The starting design is a nanobody (VHH) directed at a pentapeptide repeat-containing protein from Aurantimonadaceae, possibly a single domain of it.

Target: MNFNVRPLAEARPPHEFDFEGAVLRTLDFTGINFTSANLKRTDARKTIFARVNFRNADLTGADLRGADLTGARNLTIEQLQSAVIDETTRLPDYIDRSKLTLAAAG

Starting nanobody: QVKLEESGGGSVQAGGSLRLSCAASGHISSRYFMGWFRQVPGKEREGVARINSRQDSTWYADSVRDRFTISQDNAKNTVYLQMNSLKLEDTAIYYCTLLDFGDGRPKDVRQVWGQGTQVTVSS

The predicted pose of the binder on its target:
């Protein structure tokens, strides 16, 4: 049985923002909607993602050390755990840091 | 080379209105965001508003929601920020920015900033 009563034809196209492998260091994406964005293996060190919507975004292997995720929306522990983060990564208030494994070196 | 030209800043009394404009010139892809940030000297830069090139996604900081409106000329790489009901705390240098994703692979994401324009709100 299909759980989607409405057709998904009106859903966003897959990976509207396809950044896989991109260098995003220090760019400022404040307020951008990255729903379903492909951010796999990006170099996003010190990137500003303040108040970005991450619903269903793929952060696998993204380097988020030093990134600013304050106020980010719909960000999950699973997404963060799939990425590289450290103590310098600024996280939104609803994220329980004790549930994360941080990069120890470098 | 992309250049951003800001205009419309100035001094105004609290409760007044200003309209900022930012015209982008040079080669810009079909996939970009334009927007406005502001900074009080000695403080962190704060996002104010942003709109995408398709004009189907806008974002506003909570502090300006319902007072400021961002819009874009349909044919142009020009954005406007209508600022109504201005408050003393809106005093800042306002920077226009363009974030260009490119028409091909996203490896060439780039961001350009304007020089800034002063907005001063007095009592």
């Amino acid at each position: 049985m299909n759980f989607n009563v409405r057709p998904l034809a009106e859903a966003r196209p897959p990976h509207e923002f396809d950044f896989e492998g991109a260098v995003l260091r220090t760019l400022d994406f404040t307020g951008i909607n990255f729903t379903s964005a492909n951010l796999k293996r990006t170099d996003a060190r010190k990137t500003i993602f303040a108040r970005v919507n991450f619903r269903n975004a793929d952060l696998t292997g993204a380097d988020l050390r030093g990134a600013d995720l304050t106020g980010a929306r719909n960000l999950t522990i699973e997404q963060l755990q799939s990425a590289v983060i450290d103590e310098t990564t600024r996280l939104p208030d609803y994220i329980d840091r004790s549930k994360l494994t941080l990069a120890a070196a470098g | 080379q992309v250049k951003l030209e800001e205009s419309g800043g100035g001094s105004v009394q609290a409760g007044g209105s200003l309209r900022l404009s930012c015209a982008a010139s040079g080669h810009i892809s079909s996939r970009y965001f334009m927007g406005w940030f502001r900074q009080v000297p000695g403080k962190e830069r704060e996002g104010v508003a942003r709109i995408n090139s398709r004009q189907d996604s806008t974002w506003y900081a909570d502090s300006v929601r319902d007072r400021f409106t961002i819009s874009q000329d349909n044919a142009k790489n020009t954005v406007y920020l209508q600022m109504n009901s201005l408050k003393l705390e809106d005093t800042a240098i306002y920077y226009c920015t363009l974030l260009d994703f490119g028409d091909g692979r996203p490896k060439d994401v780039r961001q350009v900033w304007g020089q800034g324009t002063q907005v001063t709100v007095s009592s």

Numbering is sequential along each chain and follows no antibody scheme. All structures and binding outcomes here are computed predictions rather than experimental measurements.

The nanobody sits against target loops. Its Phe33, Leu99, Phe101 and Val109 cover a hydrophobic patch formed by target Phe17, Phe19, Leu24, Leu27, Phe29 and Ile32. In CDR2, Arg50 hydrogen-bonds to the target backbone, with Trp59 resting nearby. Framework Glu44 and Arg45 form salt bridges with target Arg90 and Asp28, respectively. Each variant is compared with the template, the best design up to that point.

## Variant 1

Arg50Glu, in CDR2, is computed to be strongly unfavorable. The template's arginine hydrogen-bonds to the backbone of target Asp28 and Thr30 and lies against Ile32, whereas the variant cannot be placed reliably. Glutamate is shorter, cannot donate to backbone carbonyls and brings negative charge toward Asp28, which may all contribute.

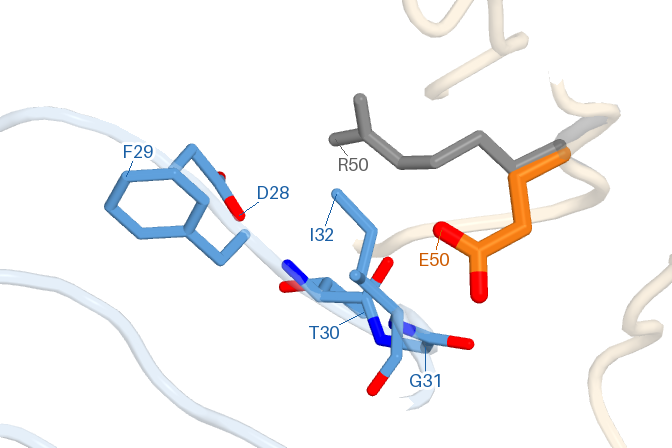
Arg50Glu overlaid on the earlier pose near target Asp28, Thr30 and Ile32, with the old side chain gray, the new one orange and target residues blue. Here and below, any dashes link polar atoms that lie close in one sampled model; the discussion ignores those that don't recur across predictions.

## Variant 2

The CDR3 substitution Leu99Tyr is computed to be highly unfavorable. Leucine rests on target Phe29, and with tyrosine the binding mode becomes uncertain. A bulky, rigid ring probably fits this space poorly.

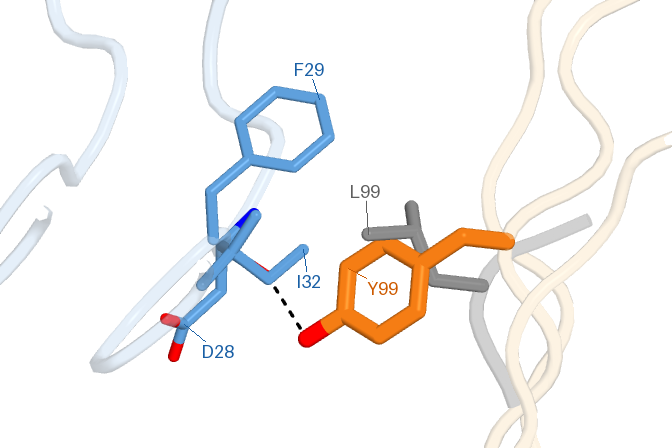
Leu99Tyr with target Asp28, Phe29 and Ile32.

## Variant 3

For Phe101Tyr, also in CDR3, the computed effect is very unfavorable. The phenylalanine nestles among target Phe17, Phe19 and Phe29, but no dependable arrangement emerges with tyrosine. Only a hydroxyl is added, suggesting that this aromatic cluster has little room or no polar partner for it.

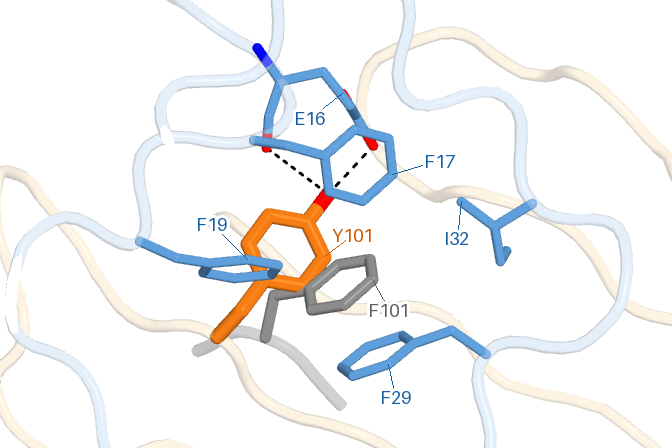
Phe101Tyr with target Phe17, Phe19 and Phe29.

## Variant 4

Leu99His is computed to be markedly unfavorable. Leucine's nonpolar contact with target Phe29 gives way to an ill-defined complex. Histidine is smaller than tyrosine but still flat and polar, so shape and polarity may matter as well as bulk.

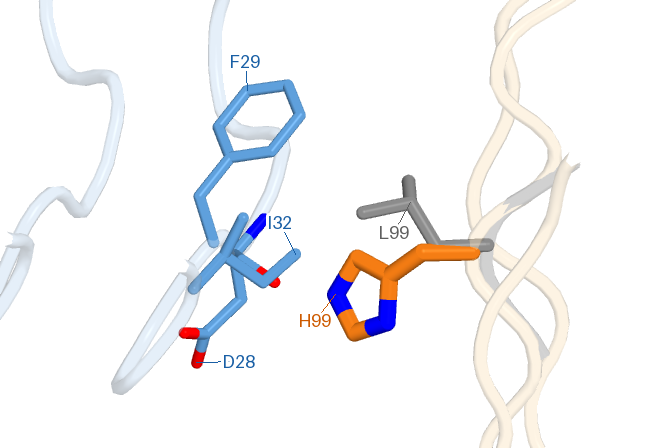
Leu99His overlaid on the earlier pose beside target Phe29 and Ile32.

## Variant 5

Pro106Gly, in CDR3, is computed to be favorable. Proline leans on target Asp18 and Phe19; glycine instead makes a backbone-to-backbone hydrogen bond with Asp18, and binder Arg105 settles against that residue too. Glycine has the amide hydrogen and flexibility that proline lacks, which plausibly lets the loop pair with the target's main chain. This variant becomes the template.

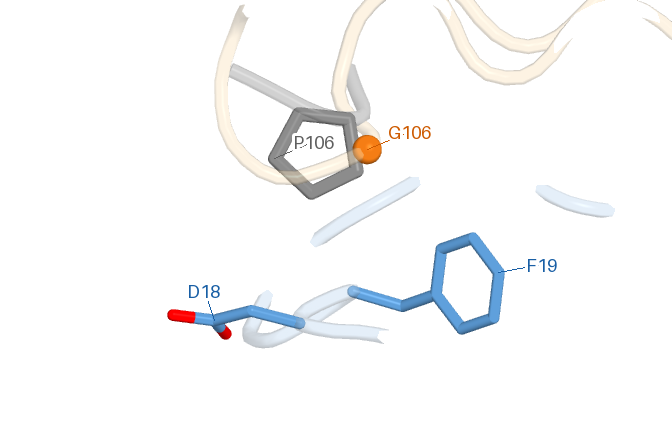
Pro106Gly with target Asp18 and Phe19.

## Variant 6

Together, Arg31Glu in CDR1 and Arg50Lys are computed to be strongly unfavorable. In the current template, Arg31 hydrogen-bonds to the backbone of target Glu16, while Arg50 bonds to that of Asp28 and touches Ile32. The variant has no trustworthy placement. Glutamate may be repelled by Glu16, and lysine lacks arginine's broad hydrogen-bonding group, but the effects cannot be separated.

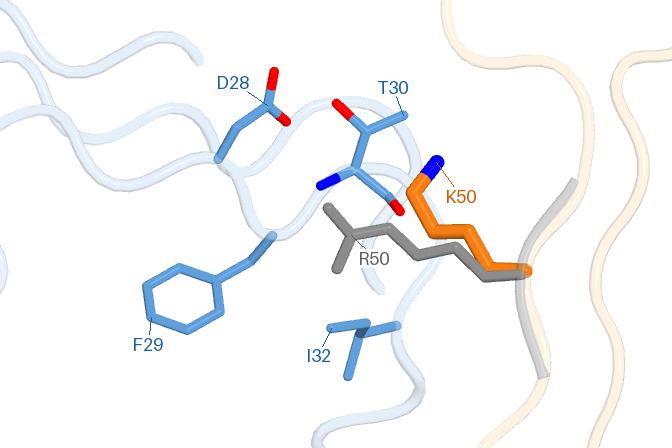
Arg50Lys overlaid on the earlier pose near target Asp28, Thr30 and Ile32.

## Variant 7

In CDR1, Phe33Leu is computed to be highly unfavorable. The ring lies against target Ile32, and with leucine the interface is unresolved. Leucine is also hydrophobic, so that contact alone does not explain so large a loss.

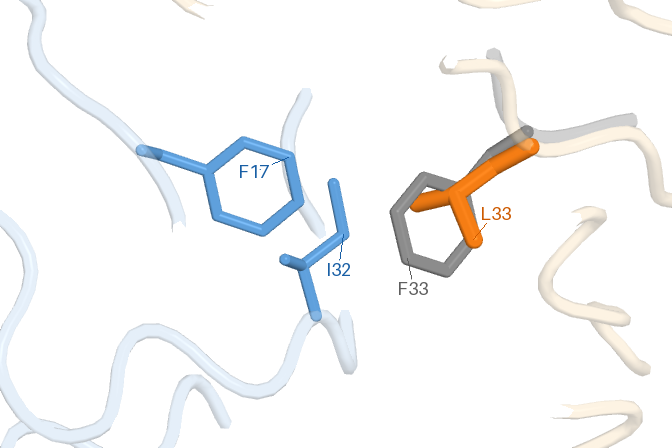
Phe33Leu with target Phe17 and Ile32.

## Variant 8

The combination of Arg31Lys, Phe33Ile and, in CDR3, Arg105Lys is computed to be very unfavorable. Lys31 keeps the hydrogen bond to the target Glu16 backbone, and Ile33 still meets Ile32. Lys105 only grazes target Asp18, although binder Gly104 gains a backbone hydrogen bond there. These modest differences do not account for the result.

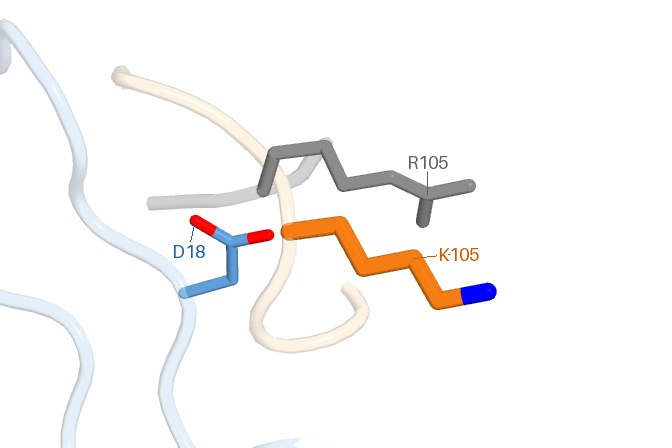
Arg105Lys with target Asp18.

## Variant 9

Leu99Val gives a computed outcome that is strongly unfavorable. Where leucine reaches target Phe29, the shorter, β-branched valine leaves the docking uncertain. Alongside the tyrosine and histidine results, this suggests a need for leucine's particular length and shape.

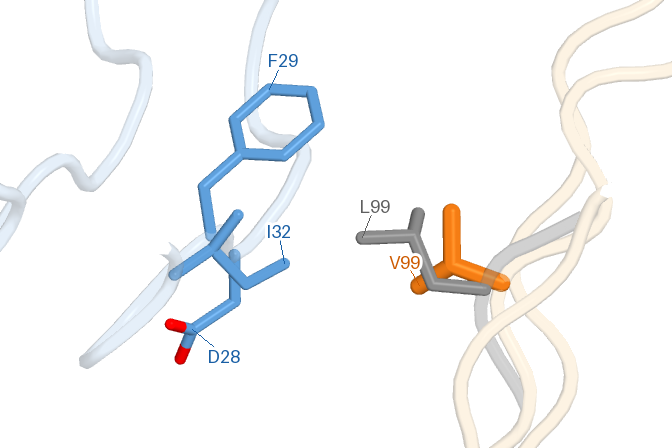
Leu99Val overlaid on the earlier pose beside target Phe29 and Ile32.

## Variant 10

Arg50Tyr with Phe101Gly is computed to be markedly unfavorable, and no reliable complex is obtained. The pair removes both the arginine that bonds to the target Asp28 backbone and the ring that sits among Phe17, Phe19 and Phe29. Either loss might suffice.

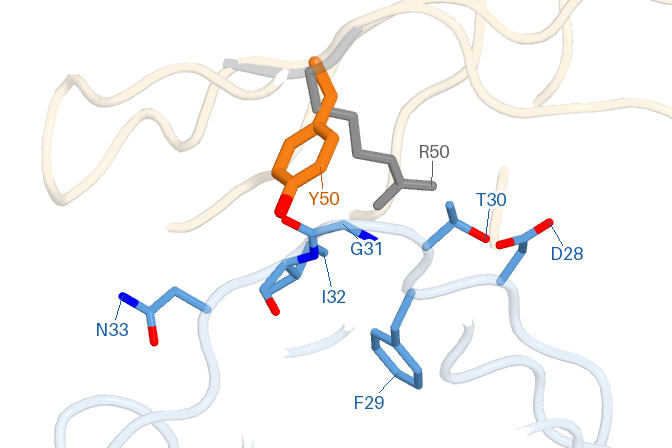
Arg50Tyr overlaid on the earlier pose near target Asp28, Thr30 and Ile32.

## Variant 11

Arg31Gln and Phe33Thr together are computed to be about neutral. Gln31 loses the backbone hydrogen bond and only brushes target Glu16 and Phe17, while Thr33 has slight contact with Ile32. Binder Gly104 gains a backbone bond to target Asp18, and binder Glu44 nears the like-charged target Asp68. A ring at position 33 thus appears dispensable in this context, though the contacts do not show why this variant fares better than those with leucine or isoleucine. The template is kept.

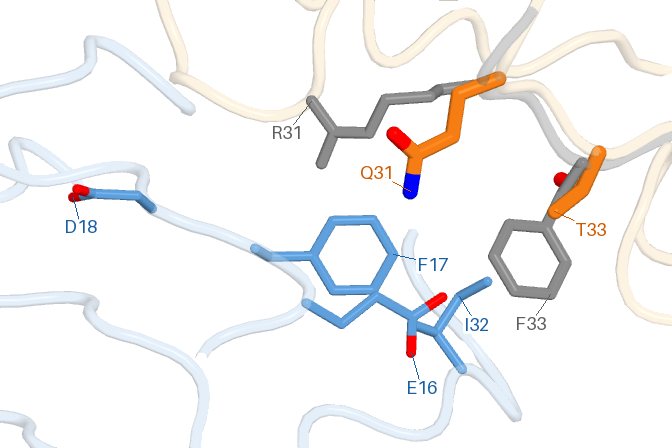
Arg31Gln and Phe33Thr with target Glu16, Phe17 and Ile32.

## Variant 12

Trp59Gln, in CDR2, is computed to be highly unfavorable. The indole spreads over target Thr30, Gly31 and Arg51, whereas the glutamine variant finds no well-defined position. A narrow polar side chain probably cannot replace so broad a surface.

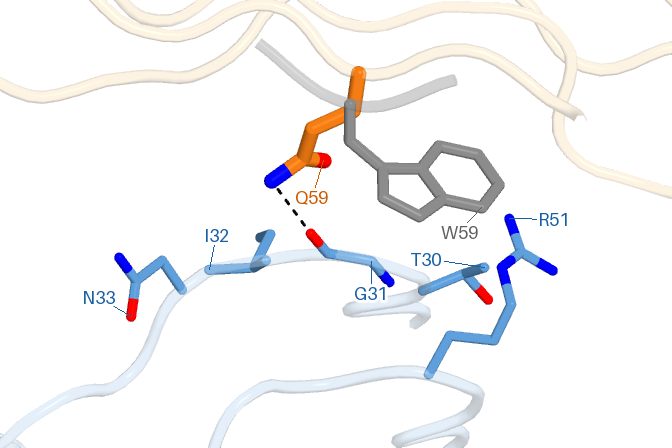
Trp59Gln with target Thr30, Gly31 and Arg51.

## Variant 13

With Arg105Tyr, the computed outcome is essentially unchanged. Arginine lies against target Asp18, while tyrosine only skims Asp18 and Phe19. A new hydrogen bond from binder Lys107 to the target Glu20 backbone may compensate. Positive charge at position 105 seems inessential, but the substitution is not carried forward.

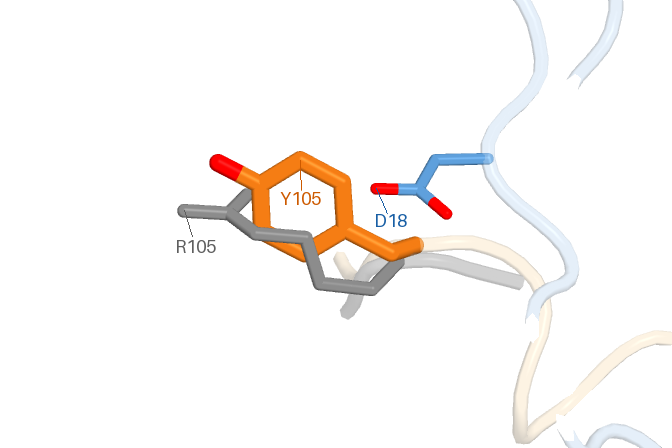
Arg105Tyr with target Asp18.

## Variant 14

Phe33Leu, Ser57Leu in CDR2 and Gly106Leu are jointly computed to be very unfavorable. In the template, Phe33 meets target Ile32, Ser57 has no lasting contact and Gly106 bonds to the Asp18 backbone; the variant's placement is uncertain. Phe33Leu alone already carries a large predicted penalty, so little can be inferred about the other substitutions.

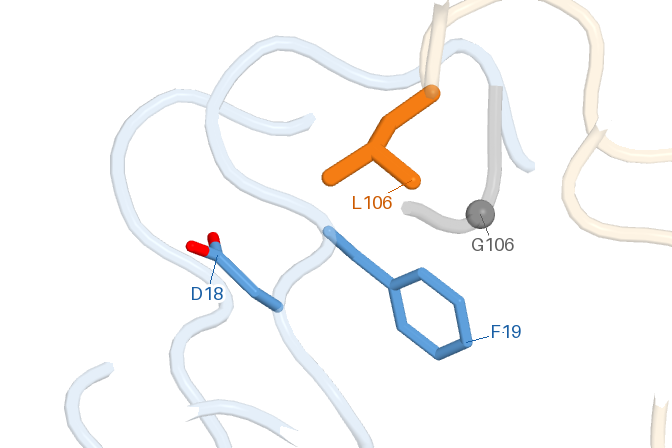
Gly106Leu with target Asp18 and Phe19.

## Variant 15

Pairing Arg31Ile with Ser57Tyr is computed to be favorable. Ile31 trades the bond to the target Glu16 backbone for nonpolar contact with Phe17. Unlike the small serine, Tyr57 reaches the target, hydrogen-bonding to the Gly31 backbone and resting on Asn33. Elsewhere, binder Leu99 meets target Ile32, Lys107 meets Ala22, and Gly104 bonds to the Asp18 backbone. The wider interface may explain the gain, though neither substitution can be credited alone. Both enter the template.

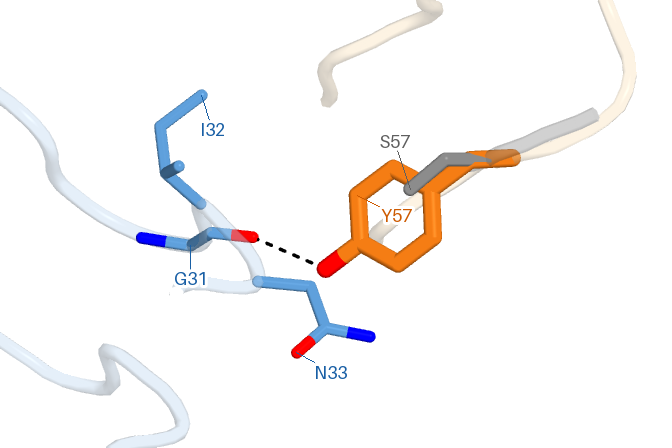
Ser57Tyr with target Gly31 and Asn33.

## Variant 16

The CDR3 substitutions Asp103Arg, Val109Leu and Arg110Ser are together computed to be favorable. Like valine, Leu109 contacts target Phe19, Leu24, Leu27 and Phe29, and it may fill the space more fully. Ser110 lightly touches target Leu27, where arginine had no persistent contact. Position 103 has none before or after, though arginine might suit the acidic target loop. Binder Phe101 also reaches target Ile32, and Gly106 regains its backbone bond with Asp18. The individual contributions are unresolved, and all three are retained.

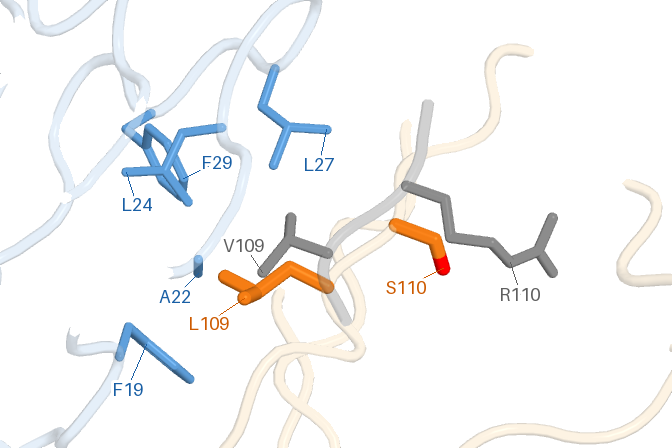
Val109Leu and Arg110Ser with target Phe19, Leu24, Leu27 and Phe29.

## Final design

Variant 16 is the best overall, carrying Arg31Ile, Ser57Tyr, Asp103Arg, Pro106Gly, Val109Leu and Arg110Ser. It is computed to be far more favorable than the starting design, with a confidently modelled interface.

Final nanobody: QVKLEESGGGSVQAGGSLRLSCAASGHISSIYFMGWFRQVPGKEREGVARINSRQDYTWYADSVRDRFTISQDNAKNTVYLQMNSLKLEDTAIYYCTLLDFGRGRGKDLSQVWGQGTQVTVSS

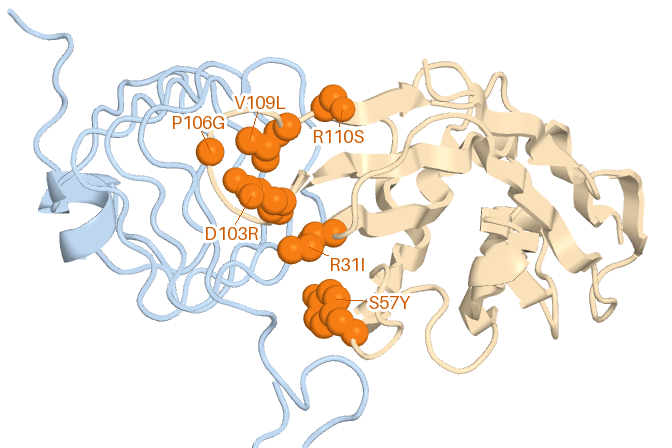
The final complex, with the target pale blue, the binder pale orange and side chains that differ from the start as orange spheres.

The predictions favor close-fitting nonpolar side chains on the target's hydrophobic patch: leucine at binder position 99, phenylalanine at 101, and leucine or valine at 109. Along target Asp28 to Asn33, they favor Arg50 for backbone hydrogen bonding and Trp59 for broad coverage, with Tyr57 extending the interface as part of a favorable pair. Glycine at 106 suits main-chain pairing with target Asp18. Binder Phe37, Glu44, Arg45 and Gln111 also keep their starting contacts, but are untested.

Binder positions 31 and 105 appear more tolerant, and Ile31 is not among the final design's contacts. The predictions argue against a polar ring or a shorter side chain at 99, a hydroxyl on the ring at 101, glutamate at 50, glutamine at 59 and leucine at 33. Even conservative substitutions at the center of this interface can be costly in predicted binding.